Let's begin with the surface the binder covers. Our target is a YCII-related domain-containing protein from Actinoplanes, and the patch brings together the end of a helix, the edge of a strand with a proline just beyond it, and both ends of the chain. It offers acidic side chains and exposed backbone.

Here is the target: MKYLILARGPWDAHLATEMIDAGVHVAAEGLTGPDLAHGTLATPLVTGFYLIDCPTRSEALAWASRTPDTELRPVEDPGGHEF

And here is our starting design, a 94-residue minibinder: SEEEERLVRRYLRAKELLGYLKNGDGSAFDIHRNVINLAENFGPDGEYYVDLMYEAKENSKNEEELRERMIPALEKFLAFLKERFPDALAHVDQ

A model of the two together, with the target as the first chain:
């Protein structure tokens, strides 16, 4: 199952390394301040993201809980469950 | 060393995924992708085990069969890692 973790606190690049070692890493990047786009920006601002693929929701929650101020979103089309 | 710590984390993760397979935790398809990603972390040393995982899925008709075929393949992978990296992994299962 794929999950998006949105970080709104300090970006932890070492956590991405642990995700790689666990085989759950899909993508992870720290983000700088926004180049303002049109519209309303969510606050507090997103400071980075982790995209992971892991076997259980409980594990995804544990990964999201490793850093403060995170939001966990399951991916709408996780893929990989076809026979 | 940092390399040894990463090896230990990868080995322990493989054991954790084996536990999921044996206990019926998580989807076998999700575990399958995680094992492939984990084996790929070892480069050429992991290629045979990536192949074993693809064979397991190709030879399976359902999730139950896939789970059953992955267990012995992952056990071989764990044994291989102990043989390949004895200094780093000598005390991990003690």
């Amino acid at each position: 199952m794929k999950y998006l973790i949105l970080a709104r606190g300090p970006w932890d690049a070492h956590l991405a390394t642990e995700m790689i070692d666990a085989g759950v890493h899909v993508a992870a990047e720290g983000l700088t301040g926004p180049d303002l786009a049109h519209g309303t920006l969510a606050t507090p601002l997103v400071t980075g993201f982790y995209l992971i693929d892991c076997p259980t929701r409980s594990e995804a929650l544990a990964w999201a809980s490793r850093t403060p101020d995170t939001e966990l979103r399951p991916v709408e089309d996780p893929g990989g469950h076809e026979f | 060393s940092e390399e040894e710590e990463r090896l230990v984390r990868r080995y322990l993760r493989a054991k954790e995924l084996l536990g999921y397979l044996k206990n019926g935790d998580g989807s076998a398809f999700d575990i399958h992708r995680n094992v492939i990603n984990l084996a790929e972390n070892f480069g050429p040393d992991g290629e045979y085990y990536v192949d074993l995982m693809y064979e397991a899925k190709e030879n399976s008709k359902n999730e139950e069969e896939l789970r059953e075929r992955m267990i012995p393949a992952l056990e071989k992978f764990l044994a291989f890692l102990k043989e390949r990296f004895p200094d780093a992994l000598a005390h991990v299962d003690q």

Every structure and binding outcome I describe is computed; none has been measured.

At the start, the binder's first helix points Arg6, Arg9 and Arg10 at target Asp21, and Arg13 at target Glu59. Its second helix runs past target Gly23, Asp53 and Pro55. Each candidate is made from the best design so far, which I'll call the parent, and is compared with it.

## Candidate 1: R10T and R13Y

Together, R10T and R13Y are predicted to destabilize the complex severely. In the parent, binder Arg10 forms a salt bridge with target Asp21, while Arg13 pairs with target Glu59 and hydrogen-bonds to the backbone of target Ala22. The mutant cannot be placed reliably. Losing two positive charges beside an acidic surface is a plausible cause.

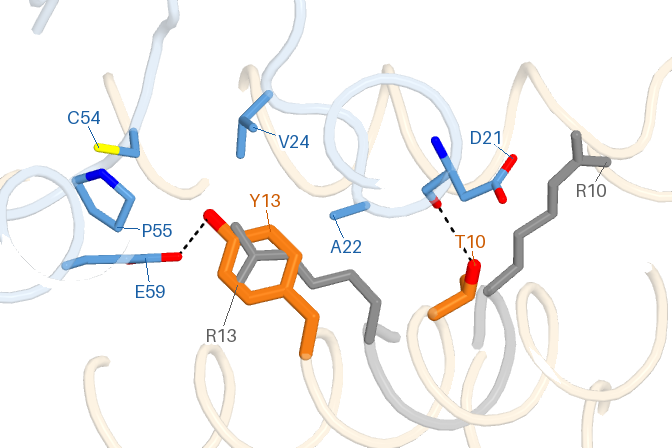
R10T and R13Y, with old side chains in gray, new ones in orange, and target residues including Asp21, Ala22 and Glu59 in blue. Only one of the repeated predictions is pictured each time, with dashes for its possible hydrogen bonds; the text goes by what most predictions agree on, which may be fewer bonds.

## Candidate 2: R13Y and F29Y

Pair R13Y with F29Y, and we expect a much weaker binder. The parent's Phe29, on the second helix, rests against target His81 and Phe83, but again we have no trustworthy model of the new contacts. Suspicion falls on R13Y, common to both candidates, though we haven't seen it alone.

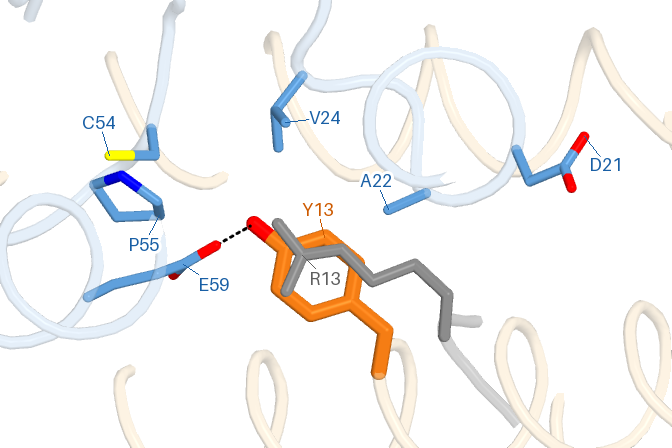
R13Y, shown with target Asp21, Ala22 and Glu59.

## Candidate 3: I31L and L38D

I31L and L38D, both on the second helix, are computed to be highly unfavorable. Binder Leu31 touches target Pro55, as isoleucine did. Binder Leu38 grazed target Asp21, Ala22 and Gly23, whereas Asp38 finds no lasting partner, and binder Arg6 loses its salt bridge. The new carboxylate may be repelled by target Asp21, but we can't separate the two mutations.

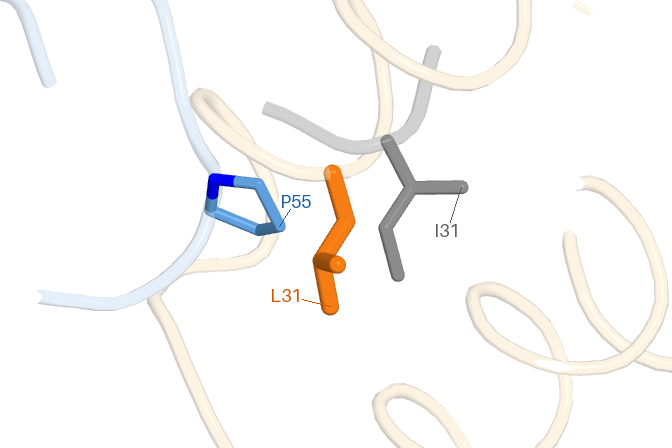
I31L beside target Pro55.

## Candidate 4: S27D and N62S

Two loop mutations, S27D and N62S, are predicted to improve binding. Where binder Ser27 only brushed the target, Asp27 makes a backbone-to-backbone hydrogen bond with target Pro55 and also hydrogen-bonds to target His81. Binder Ser62 just reaches target Phe83, where asparagine had no regular contact. A better-seated loop around position 27 could explain this, though either mutation may contribute. We carry both forward.

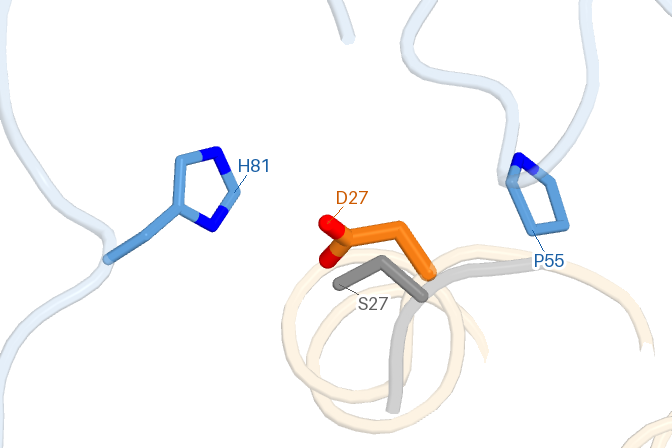
S27D with target Pro55 and His81.

## Candidate 5: R6H and L38I

With R6H and L38I, we expect a stronger binder. On the first helix, His6 replaces arginine's salt bridge to target Asp21 with a hydrogen bond, so that particular charge pair appears dispensable. Binder Ile38 lies against target Ala22, where leucine met both Ala22 and Gly23. These contacts don't make the gain obvious, and both mutations join the parent.

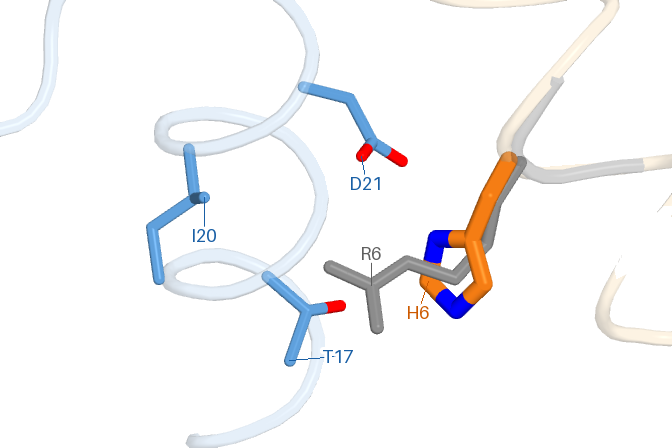
R6H near target Thr17, Ile20 and Asp21.

## Candidate 6: S60A

S60A is computed to be essentially neutral. In this binder loop, serine leans on target Phe83 and alanine hardly reaches it, suggesting that the contact contributes little. The parent keeps Ser60.

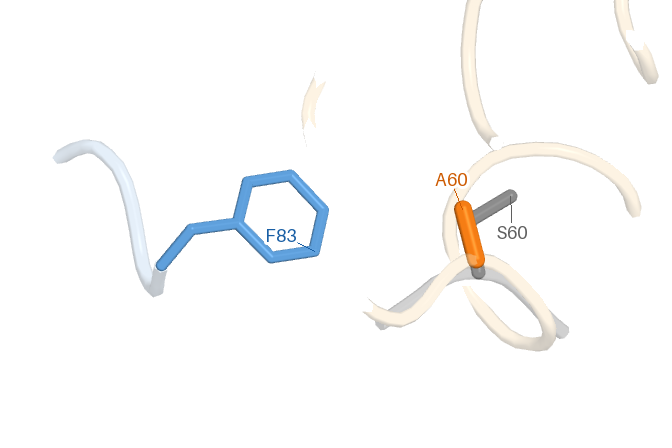
S60A and target Phe83.

## Candidate 7: D30S

On its own, D30S is predicted to stabilize the complex. Binder Asp30, on the second helix, held a negative charge close to target Asp53. Serine hydrogen-bonds to that aspartate instead, keeps the bond to the backbone of target Met1, and adds one to the backbone of target Cys54. Binder Asp27 also settles against target Met1 and Pro55. Relief of charge repulsion is the likely explanation, and Ser30 goes forward.

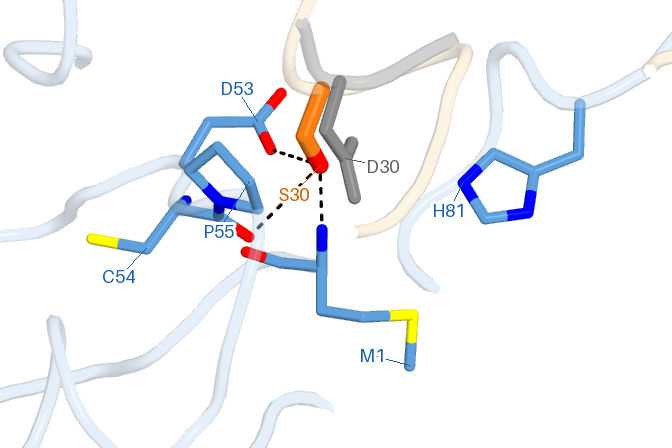
D30S among target Met1, Asp53, Cys54 and Pro55.

## Candidate 8: S30I and I38A

S30I with I38A is predicted to impair binding greatly. Binder Ile30 still touches the target but cannot make serine's side-chain hydrogen bonds, and binder Asp27 loses its hold on target Met1. Shortening binder residue 38 gives up the packing against target Ala22. Too much bulk at one site, too little at the other, or both could be responsible.

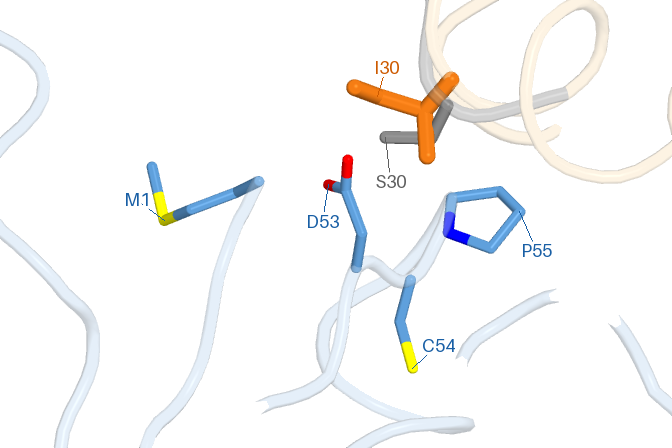
S30I with target Met1, Asp53, Cys54 and Pro55.

## Candidate 9: K61F

The loop mutation K61F is computed to be strongly unfavorable. Binder Lys61 only skims target Phe83, and phenylalanine makes no persistent contact. Yet the binder shifts, and its Phe29 comes away from target His81 and Phe83. Direct contacts at position 61 don't explain this; perhaps a hydrophobic side chain changes how the loop sits.

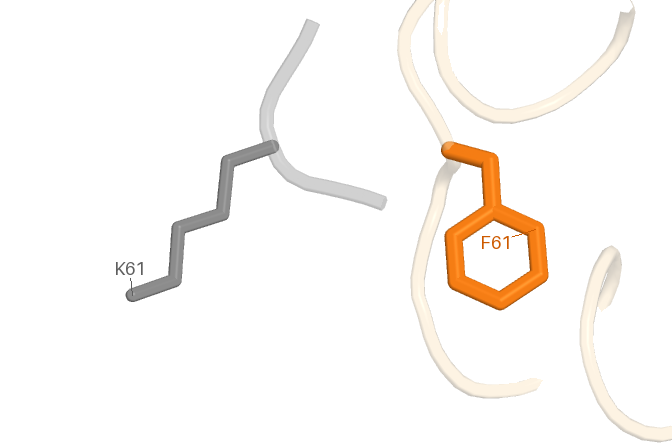
K61F, with the old binder laid onto the new pose and no target residue close enough to draw.

## Candidate 10: E16D and D27S

E16D and D27S leave predicted binding about where it was. Shortening binder Glu16, on the first helix, withdraws a negative charge from target Glu59. Binder Ser27 gives up aspartate's contacts with target Met1 but keeps the backbone hydrogen bond to target Pro55. The effects may cancel, or both may be small. The parent stands.

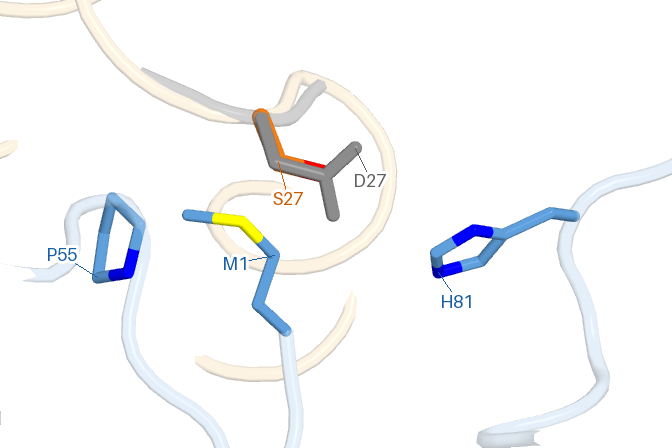
D27S beside target Met1, Pro55 and His81.

## Candidate 11: N34P

N34P is predicted to destabilize the complex sharply. Binder Asn34 hydrogen-bonds to the target backbone at Gly23 and Asp53, bridging two parts of the site. Proline merely rests on target Pro55, and binder Asp27 loses its hydrogen bonds to the target too. Proline lacks the side-chain amide and may also distort the second helix; either could account for the loss.

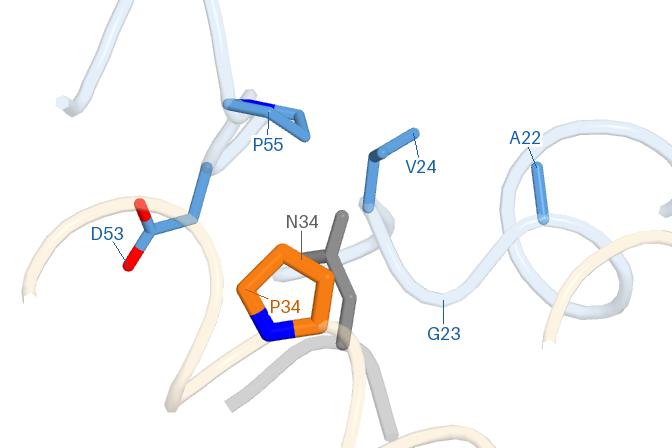
N34P among target Gly23, Val24, Asp53 and Pro55.

## Candidate 12: Y20D

With Y20D, we expect neither a stronger nor a weaker binder. Tyr20, on the binder's first helix, lies against target Pro55 and hydrogen-bonds to target Glu59, while aspartate maintains neither contact. So a side chain can look well engaged and apparently be dispensable. We stay with the parent.

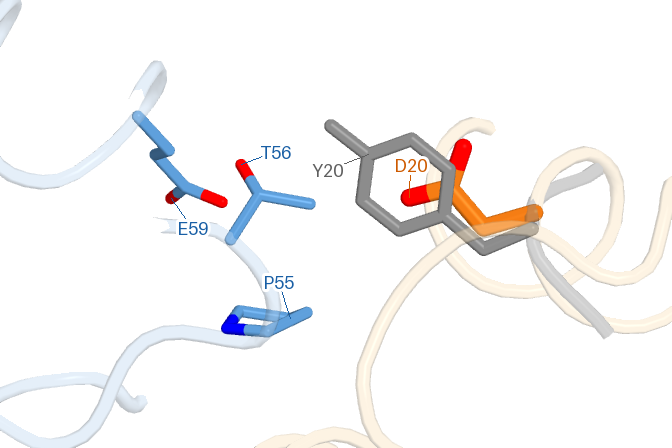
Y20D with target Pro55, Thr56 and Glu59.

## Candidate 13: R9M and R13G

R9M and R13G together are predicted to impair binding. Binder Met9 touches target Asp21 but cannot form arginine's salt bridge, and binder Gly13 loses the links to target Ala22 and Glu59. Glycine may also loosen the helix. This fits a role for Arg13, although R9M could share the cost.

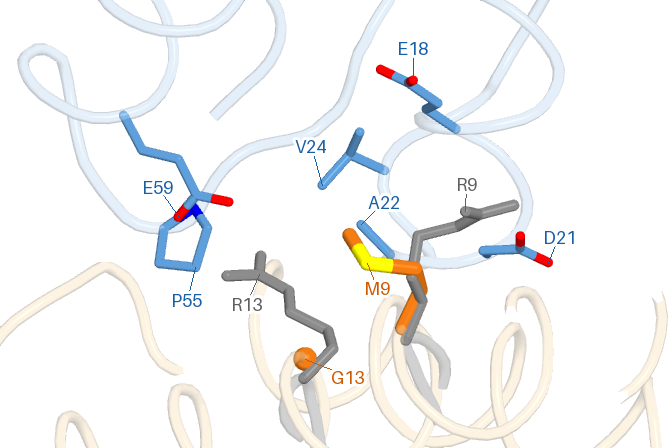
R9M and R13G, shown with target Glu18, Asp21, Ala22 and Glu59.

## Candidate 14: N41A and K61L

Combining N41A with K61L is computed to be very unfavorable. Binder Asn41, on the second helix, hydrogen-bonded to the backbone of target Ile20, and Lys61 lightly touched target Phe83. Neither replacement stays in contact, and the binder moves. That echoes K61F, but this pair alone cannot tell us which mutation matters.

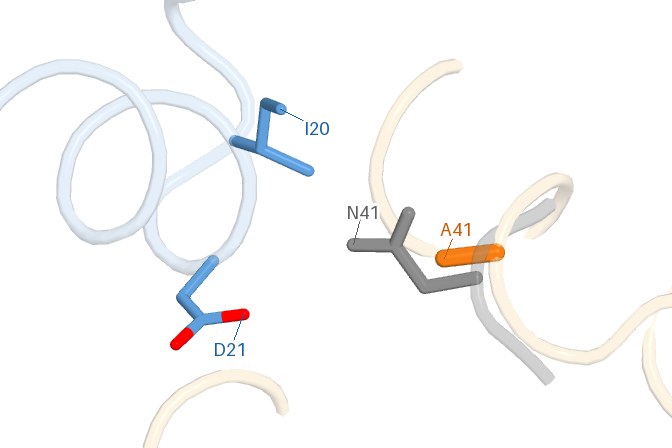
N41A near target Ile20 and Asp21.

## Candidate 15: S30P and L66F

S30P plus L66F is predicted to make little difference to binding. Binder Pro30 loses serine's hydrogen bonds but remains against target Cys54 and Pro55, while binder Arg33 gains a salt bridge to target Asp53. On the fourth helix, Phe66 meets target Phe83, as leucine did. Proline may be tolerated because it is compact, uncharged and near the start of its helix, though Phe66 could be compensating. Neither mutation is kept.

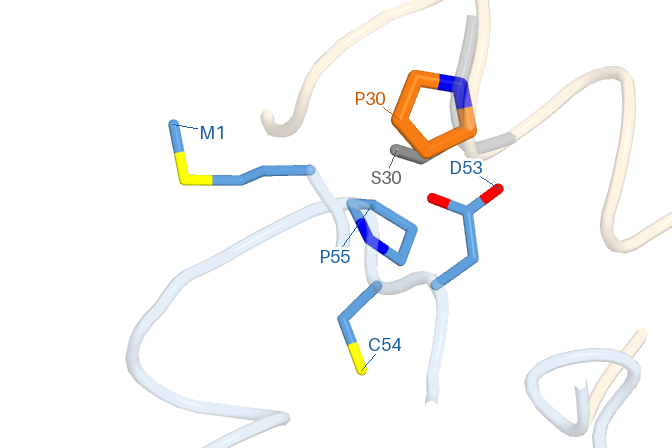
S30P beside target Met1, Asp53, Cys54 and Pro55.

## Candidate 16: N41A

By itself, N41A is computed to be about neutral, and the parent is retained. Alanine gives up the hydrogen bond to the backbone of target Ile20 at no evident cost. That points to K61L, alone or in combination with N41A, as the trouble in candidate 14.

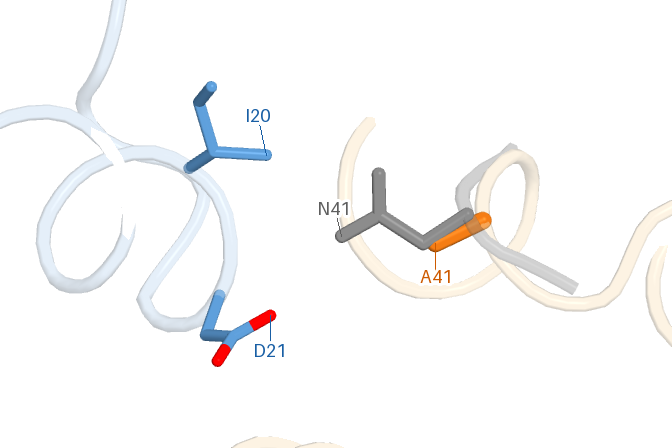
N41A with target Ile20 and Asp21.

## What this target wants

The best design overall is candidate 7, which carries R6H, S27D, D30S, L38I and N62S and is expected to be a much stronger binder than the start.

Here is its sequence: SEEEEHLVRRYLRAKELLGYLKNGDGDAFSIHRNVINIAENFGPDGEYYVDLMYEAKENSKSEEELRERMIPALEKFLAFLKERFPDALAHVDQ

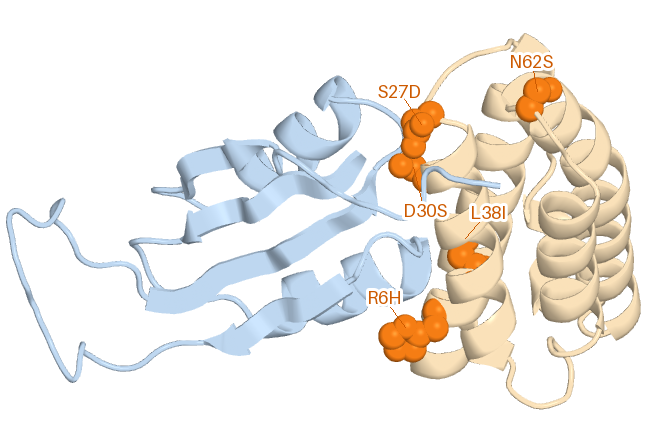
The whole final complex, with the target in pale blue, the binder in pale orange, and side chains that differ from the start as orange spheres.

So what should you take away? The predictions favor a positively charged first helix facing target Asp21 and Glu59. The case is best for binder Arg13, though it was never changed alone, while position 6 accepts a hydrogen-bonding histidine.

On the binder's second helix, they favor Asn34, whose amide reaches the target backbone, and a compact, uncharged residue such as serine at position 30, next to target Asp53. Paired mutations lend more tentative support to an aliphatic side chain such as isoleucine at binder position 38, and to a backbone hydrogen bond from position 27 to target Pro55, which either aspartate or serine can supply.

Binder positions 20, 41 and 60 each tolerate losing their contacts. What the predictions disfavor in the binder is a negative charge at 30, proline at 34, stripping arginines from the first helix, and replacing Lys61 with a bulky hydrophobic residue, even though that lysine scarcely meets the target.